Scientist: The target is a surface antigen domain-containing protein from Methyloceanibacter sp., with this sequence: MAAASEGQQLGLSELKARLDQSDRVAAVQALDLALSELGDGVTLVWQRPERGLVGRIKPVSAFRDDKSRVCRHVVYSLALGAYQRQIEGVACREPNGSWSLG

The starting binder is a nanobody: QVQLVESGGGVVQAGGSLRLSCAASGSISSILVMAWYRQAPGNVRRLVAAIFVDPPVINYEDSVRGRFTISRDNAENTVSLQMNSLKPEDTAIYYCNVYYRATPNSPPTDSWGQGTQVTVSS

Structure prediction before any mutation:
């Protein structure tokens, strides 16, 4: 019996510590894809075939910030084995076409 | 420079299956992403599924996950979409999209296929 007897979702920093560099690259690539290509309320499900890492990304709404960047509210969950975490945040489009979490 | 040839579309009853295929040919140094999009009448073209090559990542729009399977054949520069449990709302023109470098030094660019019609009847 592990310390997570109720199947607790670990915090973001604990999950990040278990991701390798390729996992982190994949997570960012999937976020960019979802924010660029999906409408509000539509979920992207992505996975790394050999890692068991699964992500779900749902853009929720869009707005412009005080710097006139296009920004989207997003719900992002990651699961790797027993470790899972969901975050809600804002990502804004940078001039180079990438998305940054605010 | 890159030509994409889609095949496998057609008419099928709800609950049926189809397999789409898209072969890329031409000057290709590396493929970065292979994807399927679809466009229903009166709608914009939207992502269905994508494969990122490095690191390997498979992506699905949630409404098709579990029913559709995207796969690629690295040796033949071919991406396929196995579509099971088809529904009338899957009716659309399906387009292959490939994001690639033509030479090792060129910036990446994309190409689109001509589209293949999938019609799912009740």
């Amino acid at each position: 019996m592990a310390a997570a007897s109720e199947g607790q979702q670990l915090g973001l920093s604990e999950l990040k510590a278990r991701l390798d560099q390729s996992d982190r690259v994949a997570a960012v690539q999937a976020l960019d894809l979802a924010l660029s290509e999906l409408g509000d309320g539509v979920t992207l499900v992505w996975q790394r075939p050999e890692r068991g890492l699964v992500g779900r990304i749902k853009p929720v709404s869009a707005f412009r910030d005080d710097k006139s960047r296009v920004c989207r509210h997003v719900v992002y969950s990651l699961a790797l084995g027993a470790y899972q975490r969901q975050i809600e945040g804002v990502a804004c489009r940078e001039p180079n076409g990438s998305w940054s979490l605010g | 420079q890159v030509q994409l040839v889609e095949s496998g579309g057609g008419v099928v009853q709800a609950g049926g299956s189809l397999r789409l295929s898209c072969a890329a040919s031409g000057s290709i140094s590396s493929i970065l992403v292979m994807a399927w999009y679809r466009q229903a009448p009166g709608n914009v073209r939207r992502l269905v599924a994508a494969i990122f090559v490095d690191p390997p990542v498979i992506n699905y729009e949630d409404s098709v996950r579990g029913r559709f399977t995207i796969s690629r054949d690295n040796a033949e520069n071919t991406v396929s979409l196995q579509m099971n449990s088809l529904k009338p709302e899957d009716t659309a023109i399906y387009y292959c999209n490939v994001y690639y470098r033509a030479t090792p030094n060129s910036p990446p660019t994309d190409s689109w296929g001509q589209g293949t019609q999938v019609t799912v009847s009740s």

Where do they meet?

Colleague: All the structures and binding outcomes here are computational estimates, and none has been measured. Numbering runs sequentially along each chain, without an antibody scheme. The binder's CDR2 loop and nearby framework cover a helical target surface that includes Ala26, Gln29 and Leu33. They also pair, backbone to backbone, with the target's Thr43, Val45 and Gln47.

Scientist: The binder's Ala50, in CDR2, grazes target Leu33. With Ala50Leu, would binding suffer?

Colleague: Yes, predicted binding suffers badly, and no reliable bound arrangement emerges. There is probably too little room for leucine.

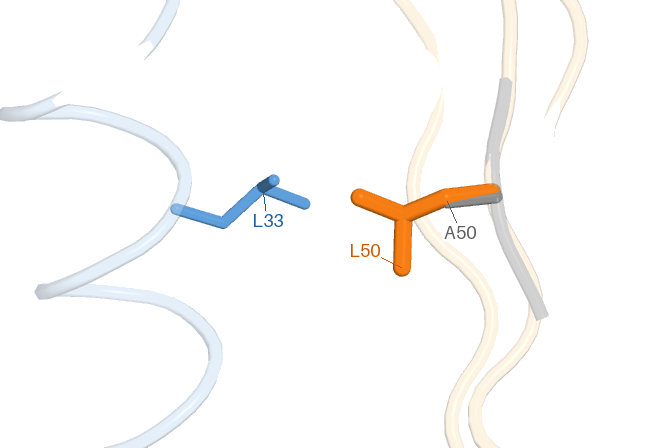
Ala50Leu overlaid on the earlier pose near target Leu33, with the old side chain gray, the new one orange and the target blue. Only one of the repeated predictions is pictured each time, with dashes for its possible hydrogen bonds; the text goes by what most predictions agree on, which may be fewer bonds.

Scientist: Binder Phe52 rests on target Gln29 and Leu33, while Asp54 skims Gln29. Could Phe52Ile+Asp54Asn weaken the interaction?

Colleague: Yes, it likely weakens it greatly, leaving the binder's placement uncertain. Losing the aromatic ring against the helix is a plausible cause, but the two substitutions can't be separated.

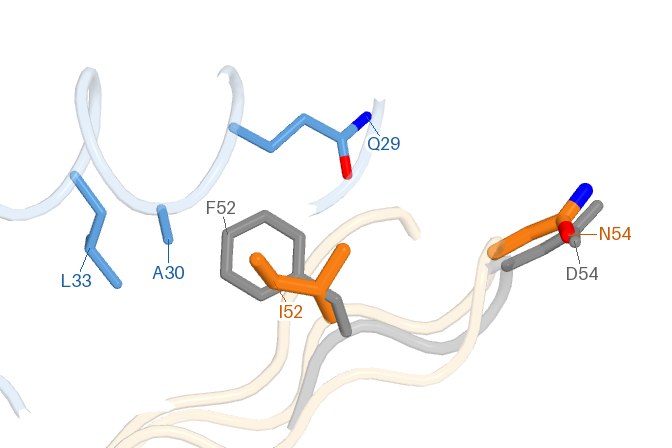
Phe52Ile+Asp54Asn with target Gln29, Ala30 and Leu33.

Scientist: Binder Pro55 sits against target Ser22, Val25 and Ala26, and Asn59 against target Leu33, Leu44 and Trp46. Does Pro55Tyr+Asn59Thr reduce the binder's hold?

Colleague: Yes, the predicted hold is reduced. Thr59 keeps the same neighbors, while Tyr55 loses Ala26 and gains a backbone hydrogen bond with target Arg48. Proline's compact ring may fit the helix better, though threonine could share the blame.

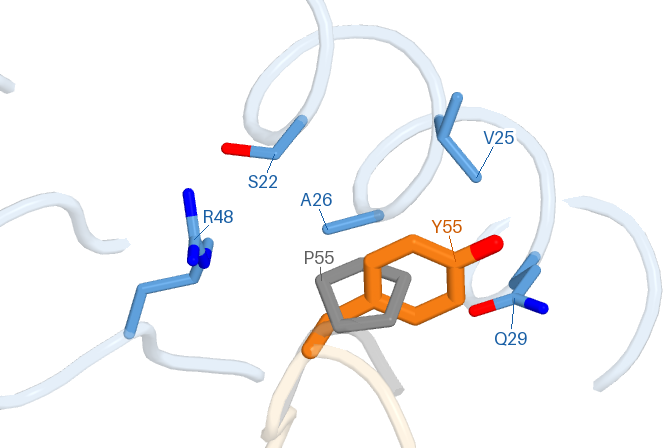
Pro55Tyr with target Ser22, Val25, Ala26, Gln29 and Arg48.

Scientist: Phe52Leu+Asn59Tyr replaces two binder residues that both lean on target Leu33. Would you keep this candidate or drop it?

Colleague: Drop it; computed binding falls sharply, with no convincing complex. Tyrosine may crowd position 59, leucine may cover the helix less well than phenylalanine, or both.

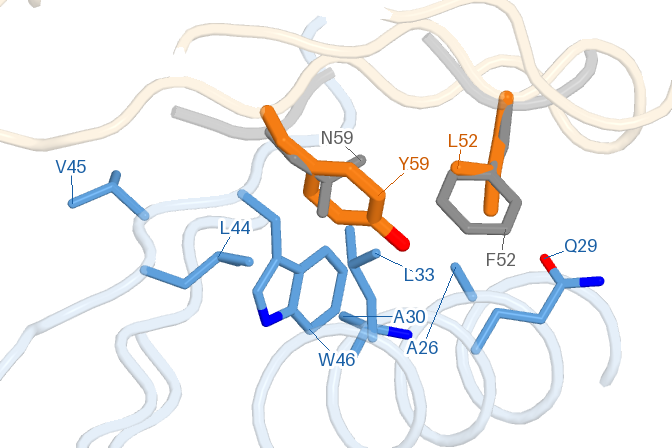
Phe52Leu+Asn59Tyr with target residues including Gln29, Leu33, Leu44 and Trp46.

Scientist: Binder Phe52 covers target Gln29 and Leu33, and Pro55 the patch around target Val25. If Phe52Trp+Pro55Ala were made, would binding suffer?

Colleague: Yes, it is expected to suffer severely, and the new contacts can't be trusted. Tryptophan adds bulk while alanine frees the backbone, and either might disturb CDR2's fit.

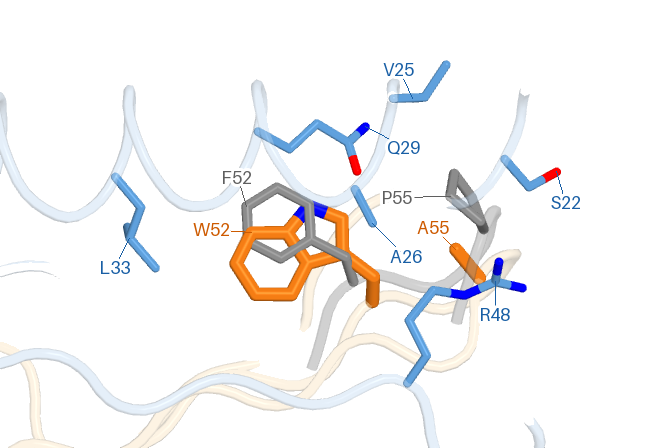
Phe52Trp+Pro55Ala overlaid on the earlier pose, with target residues including Val25, Ala26, Gln29 and Leu33.

Scientist: Next to Pro55 and its helix contacts, binder Pro56 brushes target Gln47, Arg48 and Pro49. Could Pro55Ile+Pro56Val weaken the interaction?

Colleague: Yes, the prediction is much weaker, with no clear docking position. Consecutive prolines restrict a backbone, so this pair may hold the loop in a shape that suits the target.

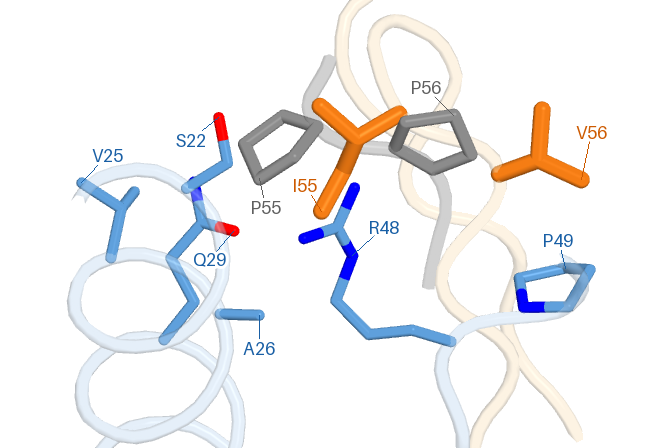
Pro55Ile+Pro56Val overlaid on the earlier pose, with target residues including Val25, Ala26, Arg48 and Pro49.

Scientist: Binder Asn59 lies among target Leu33, Leu44 and Trp46. Does Asn59Arg loosen the hold?

Colleague: Yes, the modelled hold is far looser, and the binder has no dependable placement. A long, charged side chain probably fits poorly in that hydrophobic pocket.

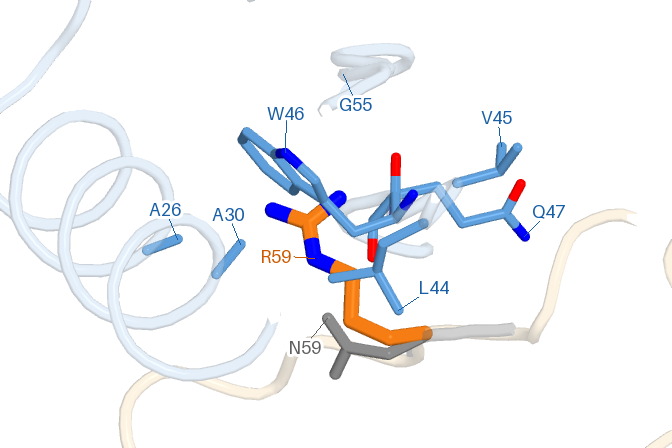
Asn59Arg overlaid on the earlier pose, with target residues including Ala30, Leu44 and Trp46.

Scientist: Pro55Met changes only the binder residue facing target Ser22, Val25 and Ala26. Keep it or drop it?

Colleague: Drop it; predicted binding is far worse, with no credible bound structure. This isolates position 55 and suggests that a flexible hydrophobic chain can't replace proline's shape and rigidity.

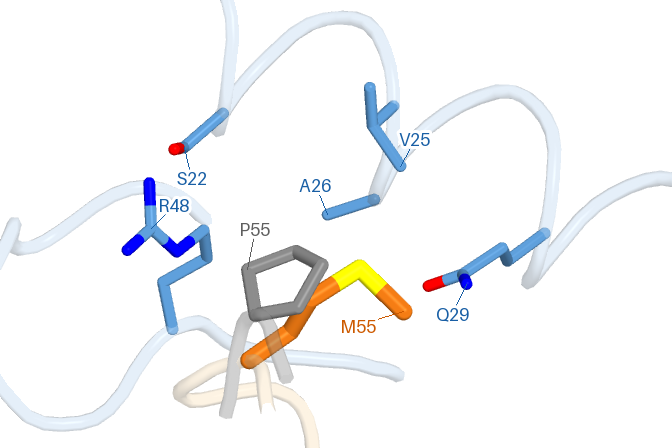
Pro55Met overlaid on the earlier pose, with target Ser22, Val25, Ala26, Gln29 and Arg48.

Scientist: Still in the starting design, binder Ile58 pairs its backbone with target Gln47 and touches Pro49. Would binding suffer with Ile58Leu?

Colleague: No, predicted binding actually improves, making this the current lead. Leu58 keeps both contacts and also nestles against Gln47, while binder Tyr37 gains a hydrogen bond to target Glu37. Moving the side chain's branch away from the backbone may ease the fit along the strand.

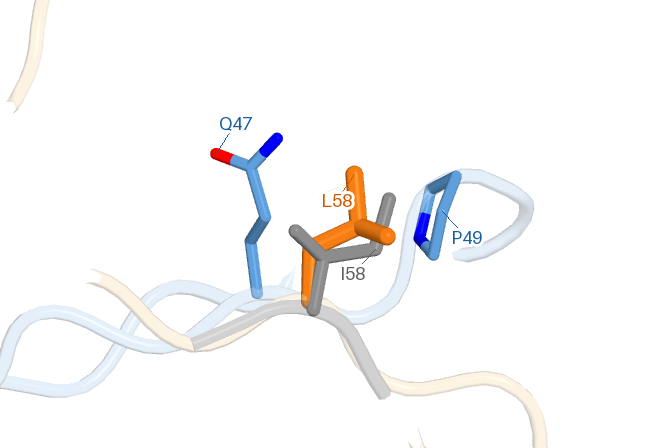
Ile58Leu with target Gln47 and Pro49.

Scientist: Binder Tyr99, in CDR3, has no consistent contact with the target. Could Tyr99Arg weaken the interaction?

Colleague: Unlikely; it is predicted to strengthen it, and joins Ile58Leu in the current lead. Arg99 makes no lasting contact either, and binder Asn59 loses its packing against target Trp46, so the contacts don't explain the gain.

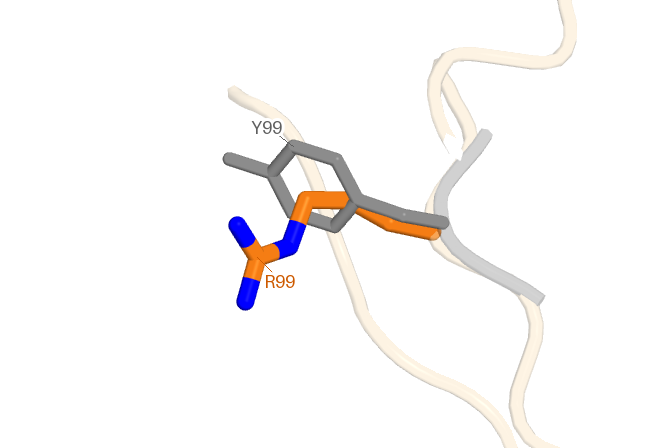
Tyr99Arg, with no target residue close enough to draw.

Scientist: Binder Ala102, also in CDR3, lacks a regular target partner. Does Ala102Thr reduce the hold?

Colleague: No, the computed hold is about the same, presumably because threonine doesn't engage the target either. The current lead keeps alanine.

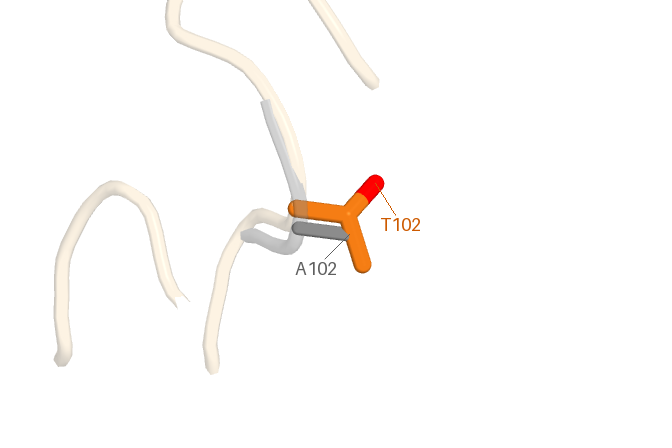
Ala102Thr, with no target residue in drawing range.

Scientist: Binder Ala50 lightly touches target Leu33, and Pro55 meets target Ser22, Val25 and Ala26. Would you keep Ala50Pro+Pro55Leu?

Colleague: Drop it; predicted binding deteriorates greatly, and the complex is poorly defined. Adding a proline at one position and removing one at the other could each distort CDR2.

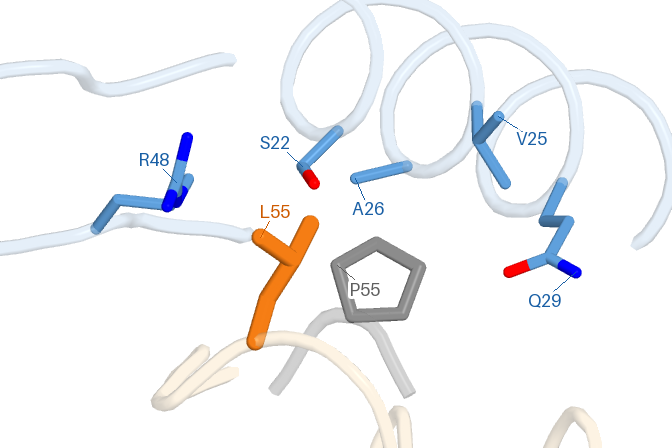
Pro55Leu with target Ser22, Val25, Ala26, Gln29 and Arg48.

Scientist: Binder Asp54 grazes target Gln29, while Leu58 bonds to target Gln47 and rests on Pro49. If Asp54Ser+Leu58Tyr were made, would binding suffer?

Colleague: No, it is expected to hold steady, so the current lead stays. Ser54 and Tyr58 keep those contacts. Position 58 bonds through its backbone, which may explain why a larger side chain is tolerated.

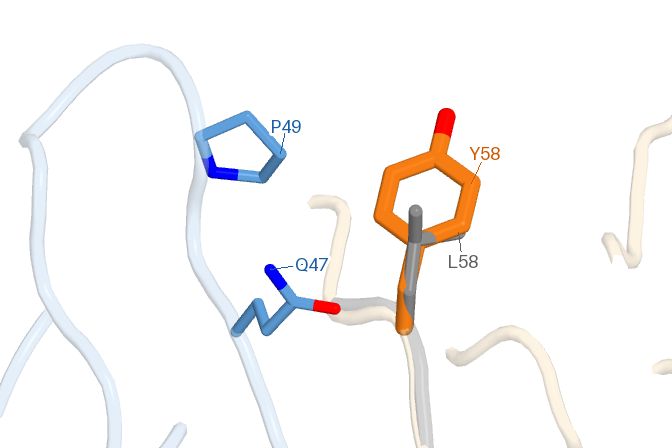
Leu58Tyr with target Gln47 and Pro49.

Scientist: Binder Ser29, in CDR1, makes no stable target contact. Could Ser29Tyr weaken the interaction?

Colleague: Unlikely; predicted binding stays similar. Even tyrosine finds no partner, suggesting this position lies outside the interface. It isn't carried forward.

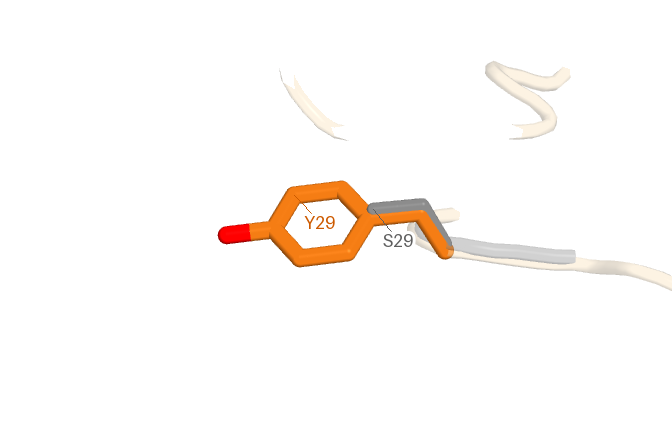
Ser29Tyr, with no target residue near enough to show.

Scientist: Binder Pro55 fits against target Ser22, Val25 and Ala26. Does Pro55Tyr alone reduce the current lead's hold?

Colleague: Yes, the predicted hold is greatly reduced. Yet Tyr55 keeps those neighbors and hydrogen-bonds to target Gln29, and binder Asn59 regains target Trp46. The contacts don't account for the loss, which may again reflect proline's role in shaping the loop.

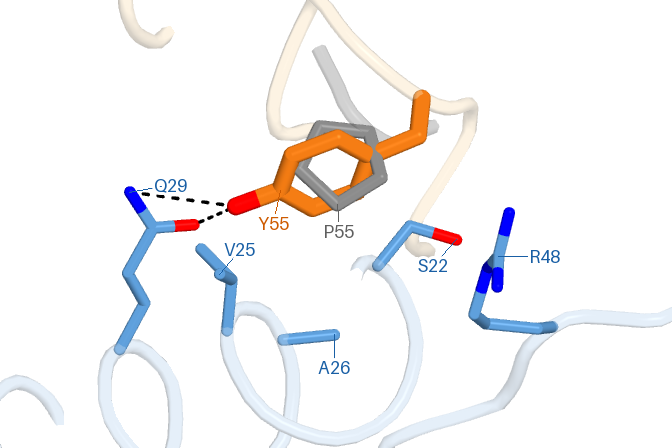
Pro55Tyr beside target Ser22, Val25, Ala26, Gln29 and Arg48.

Scientist: Binder Asp110, in CDR3, has no persistent target contact. Would you keep Asp110Gln or drop it?

Colleague: Either way; computed binding hardly shifts, and the current lead keeps aspartate. Gln110 stays unengaged, but binder Arg99 gains a salt bridge to target Glu37 while binder Leu47 loses contact with target Leu38. Those changes may offset each other.

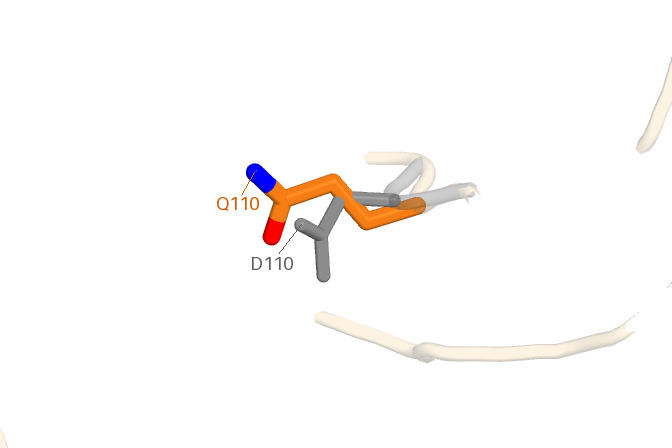
Asp110Gln, with no target residue close enough to appear.

Scientist: Binder Val33, in CDR1, has no settled target contact, while Val57 in CDR2 lies against target Ala26 and Trp46. Would binding suffer with Val33Leu+Val57Thr?

Colleague: No, modelled binding improves, and both enter the current lead. The binder's Leu33 still doesn't engage the target. Thr57 keeps Ala26 and trades Trp46 for target Arg48. Binder Asp54 gains a backbone hydrogen bond with target Gln29, and Asn59 regains Trp46. Threonine is valine-sized but polar, which may suit a place beside arginine, though neither substitution can be credited alone.

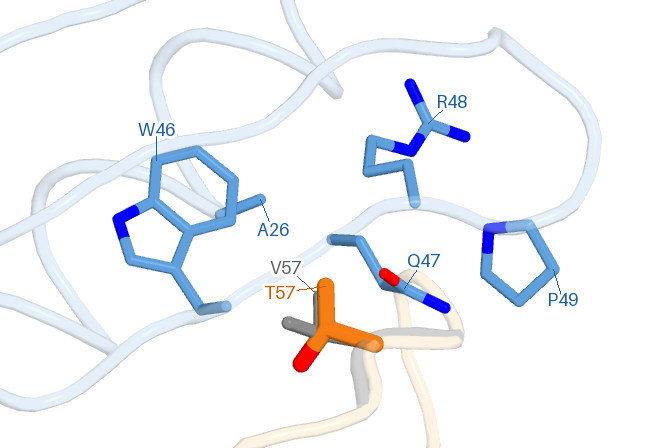
Val57Thr with target Ala26, Trp46, Gln47, Arg48 and Pro49.

Scientist: Binder Leu58 contacts target Gln47 and Pro49, and Asn59 contacts target Leu33, Leu44 and Trp46. Could Leu58Arg+Asn59Leu weaken the interaction?

Colleague: Unlikely; the prediction stays similar, so neither is adopted. Arg58 keeps the backbone bond but loses Pro49, and Leu59 exchanges target Leu33 for Ala30. Binder Thr57 picks up Trp46, while Asp54 loses its bond to Gln29. Leucine may suit the hydrophobic pocket well enough to balance the losses.

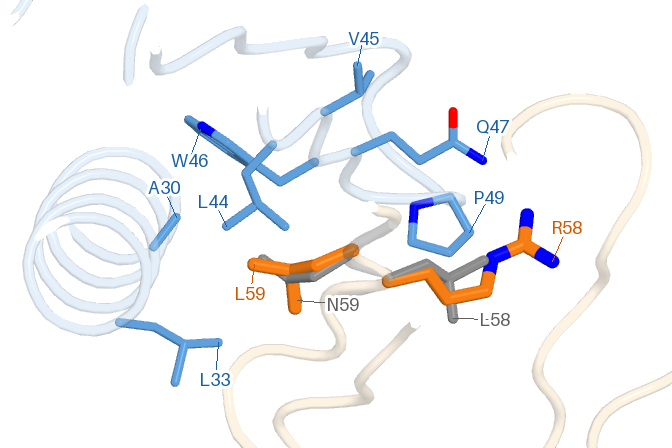
Leu58Arg+Asn59Leu with target residues including Ala30, Leu33, Leu44, Trp46, Gln47 and Pro49.

Scientist: Which candidate is best overall?

Colleague: The one carrying Val33Leu+Val57Thr+Ile58Leu+Tyr99Arg. It is predicted to bind far better than the starting design, with a confidently modelled interface. Its sequence is: QVQLVESGGGVVQAGGSLRLSCAASGSISSILLMAWYRQAPGNVRRLVAAIFVDPPTLNYEDSVRGRFTISRDNAENTVSLQMNSLKPEDTAIYYCNVRYRATPNSPPTDSWGQGTQVTVSS

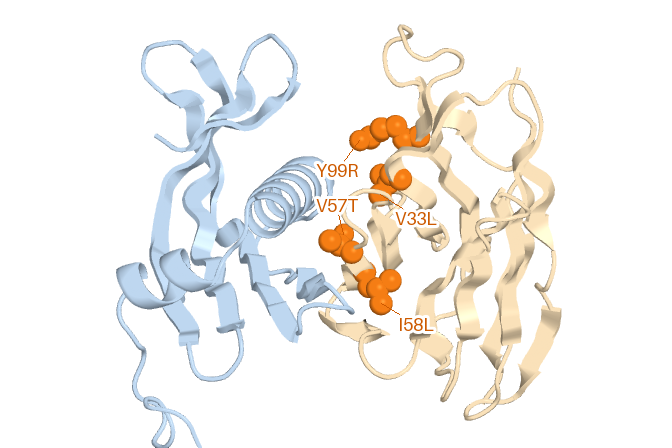
The final complex, with the target pale blue, the binder pale orange and the side chains that differ from the start as orange spheres.

Scientist: So what does this target want from a binder?

Colleague: The predictions favor an interface carried by CDR2 and the adjoining framework. Against the target's helical surface, they favor a small Ala50 and a rigid Pro55. Aromatic Phe52 and Pro56 also look worth preserving, though they change only in paired substitutions.

Along the target's strand, the favored design makes backbone bonds through binder positions 58, 60 and 62. Binder Asp62 adds a salt bridge to target Arg56, and Tyr37 a hydrogen bond to target Glu37, although no candidate varies either. Leucine is preferred over isoleucine at 58, with tyrosine and arginine tolerated in pairs. Thr57 together with binder Leu33 is favored, as is Arg99, for reasons the contacts leave open.

The predictions argue against replacing Pro55, putting leucine at 50, or placing arginine, and possibly tyrosine, at 59, where medium-sized asparagine or leucine appears to fit. Extra contacts alone don't ensure better predicted binding, and preserving CDR2's shape seems to matter more.